# Designing a minibinder for an Fe2OG dioxygenase domain-containing protein

The target is an Fe2OG dioxygenase domain-containing protein from Mesangiospermae.

Target sequence: MVLYHHRFHKNLFLVQALVQDAQTHLKSDNEIPSMCPDVCLVNFYTSTGRLGLHQDRDESPDSLRRGLPVVSISIGDSAGFVYGYTRDEDQLREVVLESGDVLIFGGKSRLVFHGVKTVFQDSAPPQLLQESMLRPGRLSLNFRQF

Starting binder: MEFDFDDDDLEELMEDSIKFKIVLRASPNPEHVNSLVDVLIKIVKLILNADEDVDATILDQRIQRDEDGKHIYLIMTVEFRRKS

Predicted structure:
């Protein structure tokens, strides 16, 4: 699993380029395959929003078996993100995802358990709210290959 | 026999338009949903290319309810095409 802080940038090839960049930094045991995204799953959270612990399993059996990555881009309010390889909450790790952060999980990490614990109200960059007309909250863009 | 396989031919084919399936999970407030659609189109344009004129066309749109009774799924197929 790879986290890029404040790496959101322009163009469609950004998603593929981020995966390629992650591939250059990963050891051979943690390889993440390339992907060509064809779907974007979007979640919007208000300050009381959360998402329970789950795995991303809606893609085709072939996509899941190959470990084709999910590229998750965070926009707006920051959130407490929890993850691990068990449903046991005591063994989960936590990271704060801020606007512009990019999280990639694929290969061996493709089926990582994860969730959104807390959305930090009014933590979005003010310029983002003006330019995008985004309502207060956290937007999560999750690029995948079905 | 000289057959030239040129990356330029493939590159031009891939740059004309891009189709994406966008699935938004949201509360069933119509004003929130409409506001999010407009923002999503703008954000995806930025991901595609912030400096180019790109037309976005919604090719298909449908709504499904989430089993939790609290959310809907707005499912869209959007074509992003460079202006000629």
């Amino acid at each position: 699993m790879v986290l890029y802080h404040h790496r959101f940038h322009k163009n469609l090839f950004l998603v593929q380029a981020l995966v390629q960049d992650a591939q250059t930094h990963l050891k051979s045991d943690n390889e993440i395959p390339s992907m060509c995204p064809d779907v974007c799953l979007v979640n919007f959270y208000t300050s009381t929003g959360r998402l329970g612990l789950h795995q991303d399993r809606d893609e085709s059996p072939d996509s899941l078996r190959r470990g084709l990555p999910v590229v998750s881009i965070s926009i707006g309010d920051s959130a407490g993100f929890v993850y691990g390889y068990t449903r046991d909450e005591d063994q989960l790790r936590e990271v704060v995802l801020e606007s512009g952060d990019v999280l990639i999980f694929g290969g061996k990490s493709r089926l990582v358990f994860h969730g959104v614990k807390t959305v930090f109200q009014d933590s979005a960059p003010p310029q983002l709210l003006q330019e995008s007309m985004l309502r207060p909250g956290r937007l999560s863009l999750n690029f995948r290959q079905f | 026999m000289e057959f030239d396989f040129d990356d330029d031919d493939l590159e031009e084919l891939m740059e004309d338009s891009i189709k994406f399936k966008i699935v938004l999970r949201a509360s069933p407030n119509p004003e929130h949903v409409n506001s999010l659609v407009d923002v999503l189109i703008k954000i995806v344009k930025l991901i595609l290319n912030a400096d180019e004129d790109v037309d976005a066309t919604i090719l298909d749109q449908r709504i499904q309810r989430d089993e939790d009774g609290k959310h809907i799924y707005l499912i869209m197929t959007v074509e992003f095409r460079r202006k000629s």

All structures and binding effects here come from computation, not measurement.

## K to R at position 21, I to T at position 47

Problem: Is predicted binding worse or better with these substitutions than with the incumbent, the best design so far?

Solution: Worse. The starting binder's K21 pairs backbones with target D38 and C40, while its I47 rests against target F8, I73, L141 and F143. The variant cannot be placed reliably. Small, polar threonine may suit that greasy patch poorly.

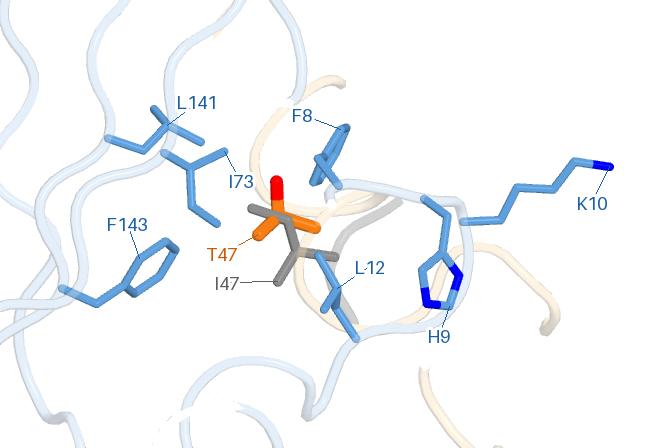
I to T at position 47 near target F8, I73, L141 and F143, with the old side chain gray, the new orange and target residues blue. These views use one predicted model apiece and draw its polar contacts as dashes; some don't hold up in repeat predictions, and the text doesn't count them.

## V to Q at position 23, V to T at position 39

Problem: Does this variant gain or lose predicted affinity?

Solution: It loses affinity. In the incumbent, binder V23 touches target L41 and binder V39 touches target L134. Both replacements add polarity beside leucines, a possible cause, though the variant's placement is uncertain.

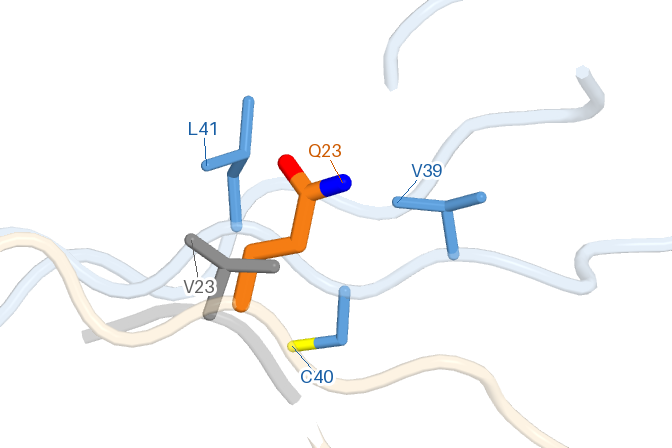
V to Q at position 23, with target V39, C40 and L41.

## P to V at position 30, I to F at position 47

Problem: Do these substitutions improve modelled recognition of the target?

Solution: Yes, greatly, and this variant becomes the incumbent. The binder shifts, and its F47 keeps target I73 and F143 while adding packing and a backbone hydrogen bond with target V15. Binder I43 and V44 also gain hydrophobic contacts. Position 30 makes no lasting contact, so the larger ring is the likelier, though unisolated, cause.

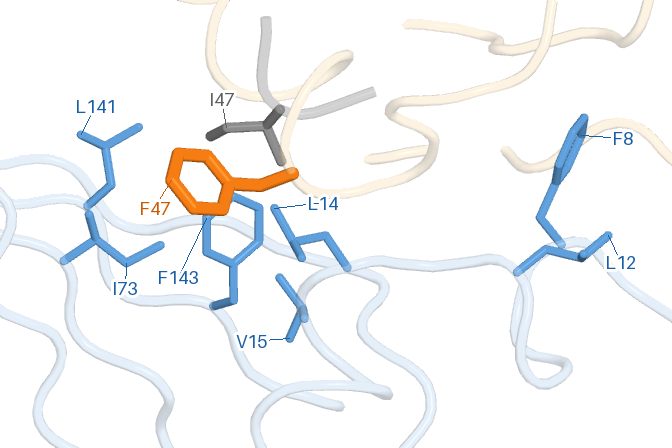
I to F at position 47, with target V15, I73 and F143.

## E to L at position 12, K to P at position 21, L to R at position 24

Problem: Are these substitutions predicted to disrupt association?

Solution: Yes, severely. No dependable binding arrangement emerges. Proline lacks the amide hydrogen that binder position 21 needs for strand pairing, and arginine replaces a leucine lying against target V42. Either could be responsible; position 12 had no stable contact.

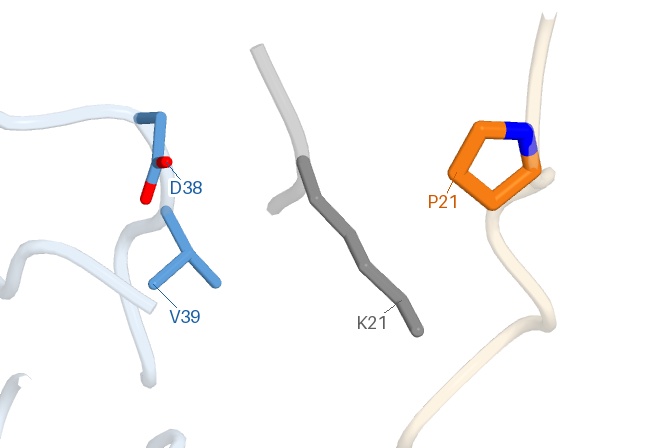
K to P at position 21, overlaid on the earlier design's pose, with target D38 and V39.

## S to R at position 35, I to F at position 43, N to F at position 49

Problem: Is this variant a stronger binder in the model?

Solution: Yes, stronger, and it is carried forward. The binder repositions, and its F43 extends the old contacts with target I75 and L141 to L139, plausibly filling that hydrophobic surface better. Binder F49 grazes target L14, while binder R35 sits near the like-charged target R135. Their separate contributions are unknown.

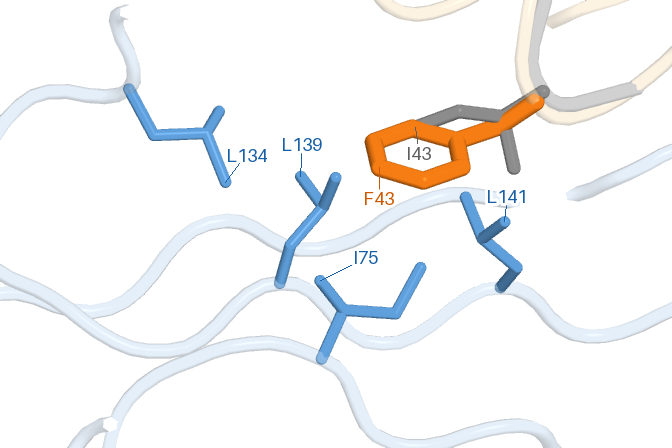
I to F at position 43, with target I75, L139 and L141.

## D to M at position 7, F to I at position 20

Problem: Would this variant be expected to hold the target more firmly?

Solution: No, about as firmly, so the incumbent stays. Binder F20 spans target P37 through C40 and F143, whereas isoleucine retains only D38. Position 7 makes no persistent contact. The ring's broad reach appears dispensable.

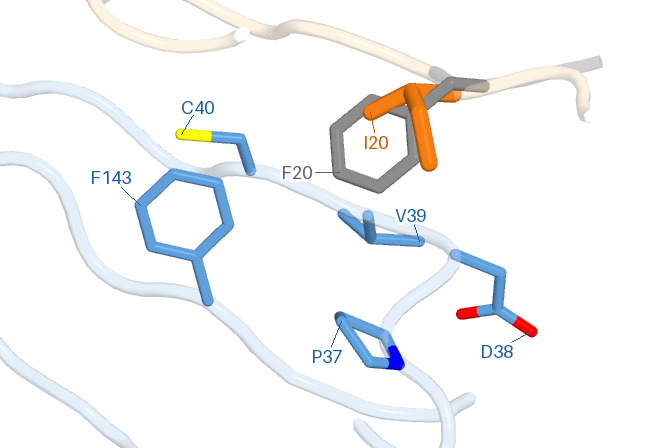
F to I at position 20, with target P37 through C40 and F143.

## M to H at position 1, F to R at position 20, R to I at position 25

Problem: Is predicted binding worse or better with these substitutions?

Solution: Much worse. The binder moves, and its R20 trades most of the ring's packing for a hydrogen bond to the target P37 backbone. Binder I25 preserves strand pairing, and position 1 stays unengaged. Charge on a largely nonpolar patch may hurt, but so may losing binder R25.

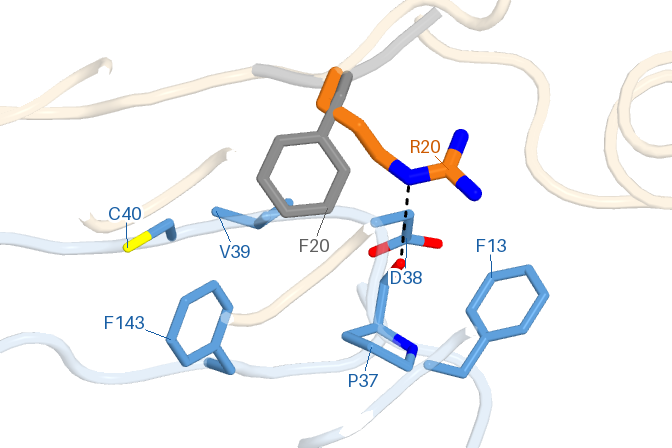
F to R at position 20, with target P37, D38 and F143.

## F to M at position 3, F to H at position 47

Problem: Does this variant gain or lose computed affinity?

Solution: It loses a great deal. Binder H47 keeps the backbone bond to target V15 but releases target F8 and I75. Position 3 has no consistent contact, suggesting that the smaller, polar ring fits this hydrophobic pocket badly.

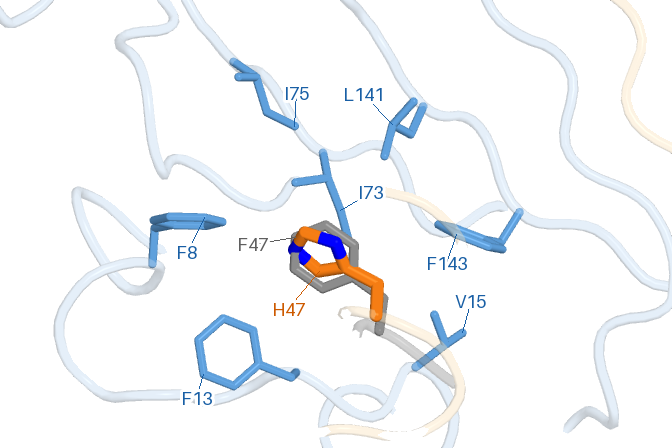
F to H at position 47, with target F8, V15, I73 and I75.

## K to R at position 19, R to F at position 35

Problem: Do these substitutions improve predicted recognition?

Solution: No, recognition worsens. Binder F35 replaces a like-charge pairing with packing against target R135, but binder H32 loses that same partner. Position 19 gives up its faint touch on target D38. Removing an apparent repulsion guarantees nothing.

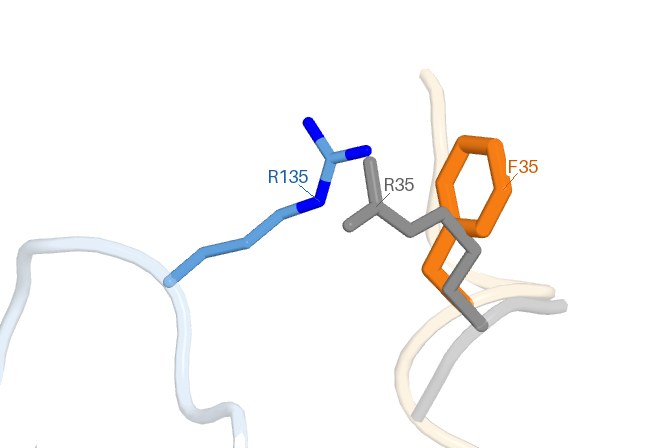
R to F at position 35, with target R135.

## I to T at position 22, A to M at position 50

Problem: Do these substitutions disrupt the modelled association?

Solution: Yes, badly. Binder position 22 still skims target C40 and V42, and position 50 still meets target L14. However, the binder shifts, and its R25 loses backbone pairing with target F44. The local contacts do not explain this.

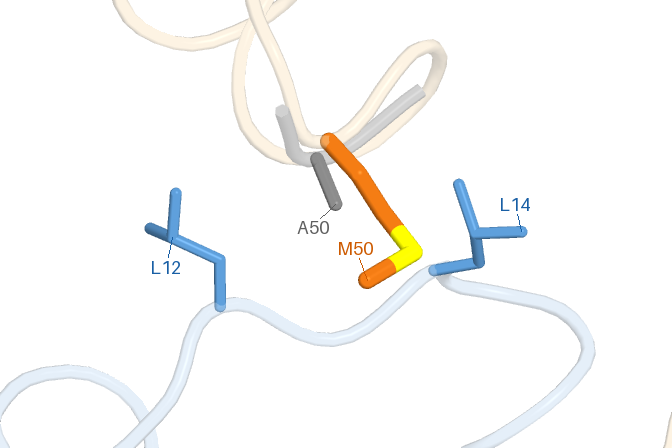
A to M at position 50, with target L12 and L14.

## V to P at position 23, F to Y at position 47, F to N at position 49

Problem: Is this variant predicted to be a stronger binder?

Solution: No, far weaker. Binder P23 loses the backbone bonds to target C40 and V42, and the strand slips so that binder K21 pairs with V42 instead. Binder Y47 loses target V15 and F143, and N49 leaves target L14. Proline probably breaks the pairing, while tyrosine's hydroxyl may be hard to bury.

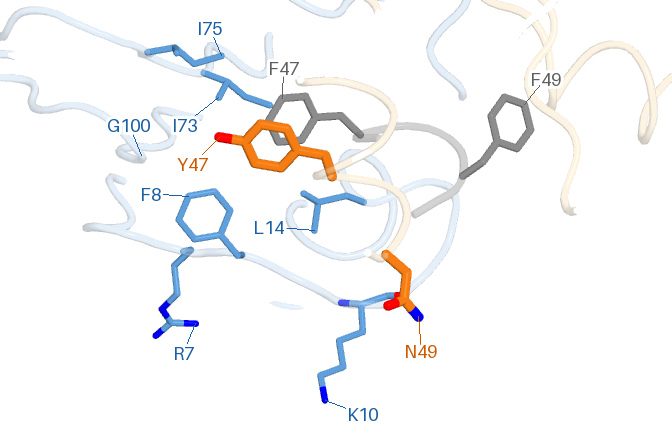
F to Y at position 47 and F to N at position 49, with target F8, L14 and I73.

## K to Q at position 19, F to V at position 20, R to I at position 25

Problem: Would this variant be expected to grip the target more firmly?

Solution: No, less firmly. Binder V20 reaches only target V39, Q19 still brushes target D38, and I25 adds target L41. Since isoleucine at position 20 also sheds contacts without penalty, suspicion falls partly on position 25, where isoleucine again accompanies a loss.

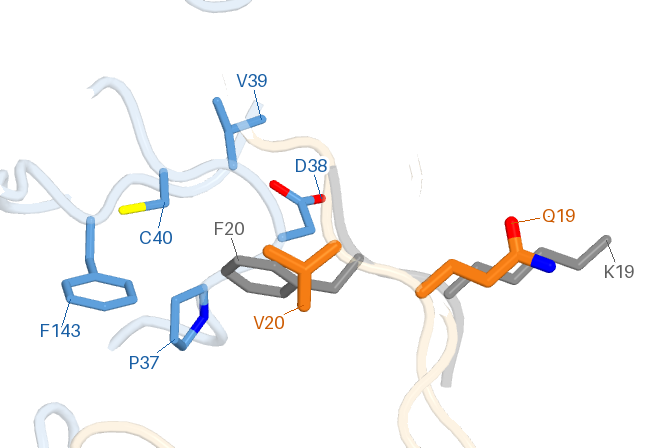
F to V at position 20 and K to Q at position 19, with target P37 through C40.

## M to Q at position 1, K to F at position 21, H to D at position 32

Problem: Is computed binding worse or better with these substitutions?

Solution: Neither; it is about unchanged, and the incumbent stays. Binder F21 preserves the backbone bonds to target D38 and C40. Binder D32 abandons target F44 and R135, but binder V30 picks up F44, perhaps compensating. Position 1 remains uninvolved.

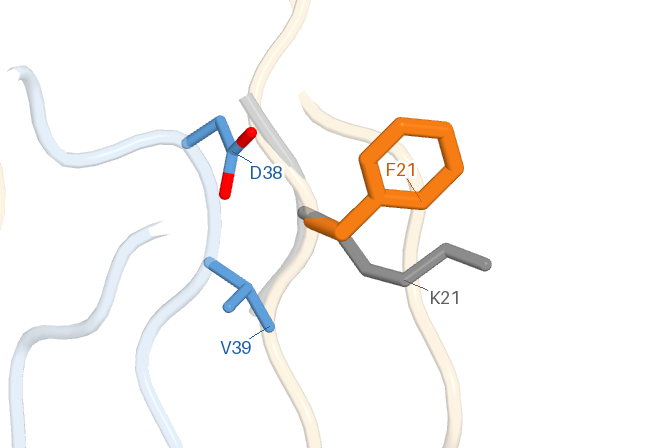
K to F at position 21, with target D38 and V39.

## K to R at position 19, L to I at position 24, L to N at position 36

Problem: Does this variant gain or lose predicted affinity?

Solution: It loses heavily. Binder I24 still touches target V42, R19 drifts from target D38, and N36 moves from target L134 to R135. Binder R25 unpairs from target F44. Polar asparagine may unsettle the binder's helix packing, although the cause is unresolved.

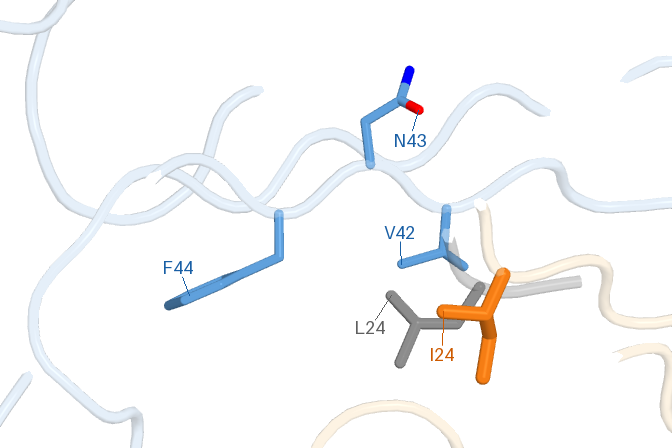
L to I at position 24, with target V42, N43 and F44.

## K to L at position 21, A to G at position 26

Problem: Do these substitutions improve modelled recognition?

Solution: Yes, recognition improves, making this the incumbent. Binder L21 keeps lysine's backbone bonds and its contact with target V39. Binder G26 only grazes target F44, as alanine did, but binder P28 now settles against it. Glycine may free the loop, or leucine may suit V39 better, although phenylalanine there brought no evident gain.

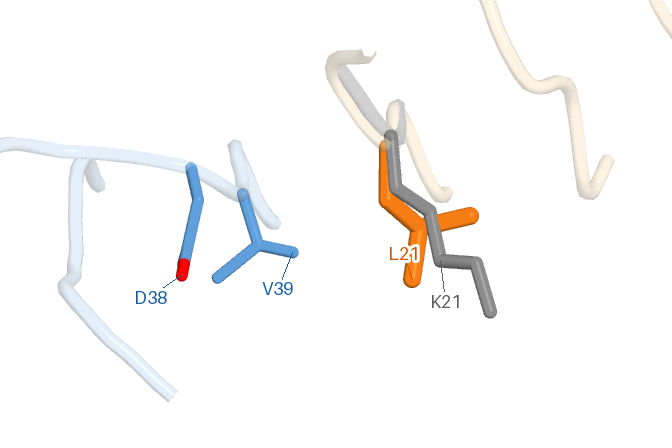
K to L at position 21, with target D38 and V39.

## F to M at position 20, F to M at position 47

Problem: Are these substitutions expected to disrupt association?

Solution: No, association is essentially unaffected, and the incumbent remains. Binder M20 reproduces the ring's contacts, and M47 keeps target V15, I73 and F143. Sizeable nonpolar side chains seem sufficient, even without aromatic rings.

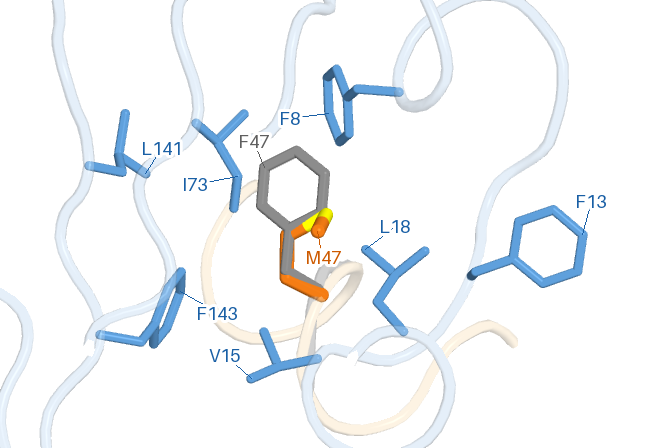
F to M at position 47, with target V15, I73 and F143.

## M to Q at position 1, F to I at position 20

Problem: Is this variant a stronger binder in the model?

Solution: No, it binds about as well and is not adopted. Binder I20 again keeps only target D38, while Q1 stays unengaged. Binder L48 reaches target V15, possibly offsetting the lost packing.

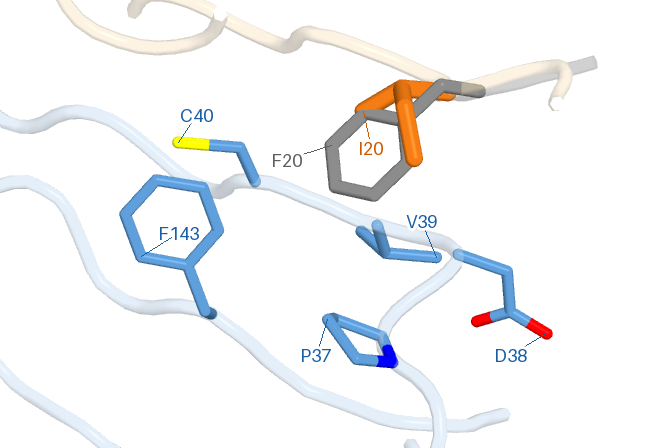
F to I at position 20, with target P37 through C40 and F143.

## M to Q at position 1, E to F at position 11, L to D at position 46

Problem: Would this variant be predicted to hold on more firmly?

Solution: No, less firmly. Binder D46, like leucine, scarcely meets target L14, but binder A50 loses that residue. Binder Q1 brushes target D21, and F11 finds no partner. Aspartate, a poor helix former, may disturb the helix end.

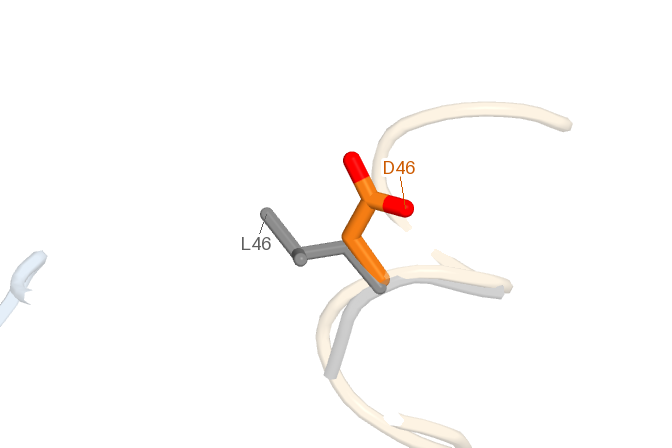
L to D at position 46, with no target residue near enough to draw.

## M to Q at position 1, S to P at position 17, L to F at position 36

Problem: Is predicted binding worse or better with these substitutions?

Solution: Worse. Binder F36 turns light contacts into packing on target F44 and L139, but the binder shifts and its R25 and P28 both lose F44. Binder Q1 hydrogen-bonds to target R7, and P17 makes no contact. The ring may crowd the interface, or proline may distort the strand.

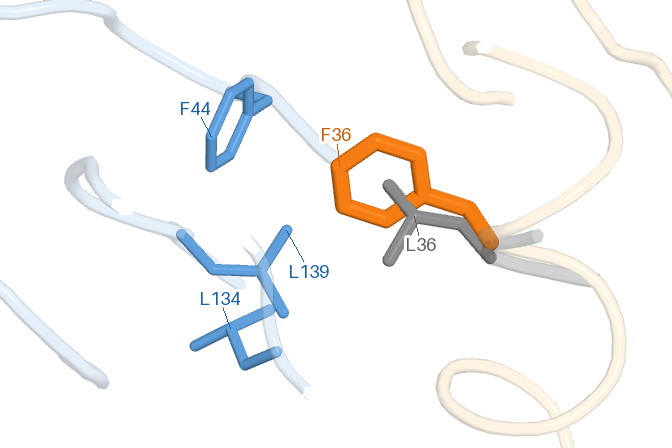
L to F at position 36, with target F44, L134 and L139.

## What this target wants

The best design, predicted to bind far better than the start, carries L21, G26, V30, R35, F43, F47 and F49.

Final binder: MEFDFDDDDLEELMEDSIKFLIVLRGSPNVEHVNRLVDVLIKFVKLFLFADEDVDATILDQRIQRDEDGKHIYLIMTVEFRRKS

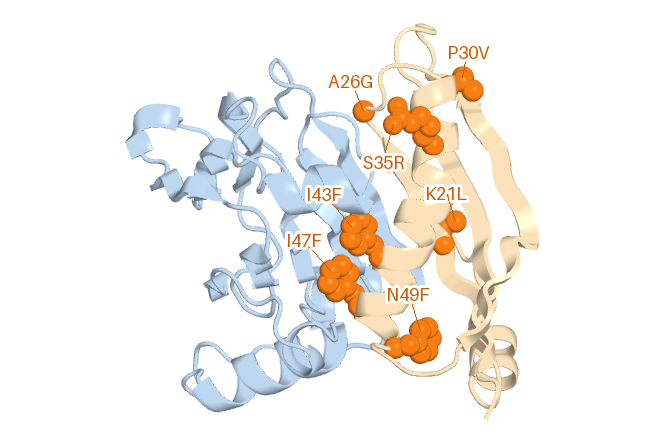
The final complex, with the target pale blue, the binder pale orange and changed side chains as orange spheres.

The predictions favor a binder strand whose positions 21, 23 and 25 pair backbones with target D38, C40, V42 and F44. They favor nonpolar side chains at binder positions 20, 21, 23 and 24, and keeping R25, which also hydrogen-bonds to target N43.

On the binder's helix, they favor F43, V44 and F or M at position 47 against the hydrophobic surface of target I73, I75, L141 and F143. Binder R35 is worth retaining despite its like-charged neighbor.

They disfavor proline in the paired strand, arginine at position 20, and threonine, histidine or tyrosine at position 47, although each appears only alongside other substitutions.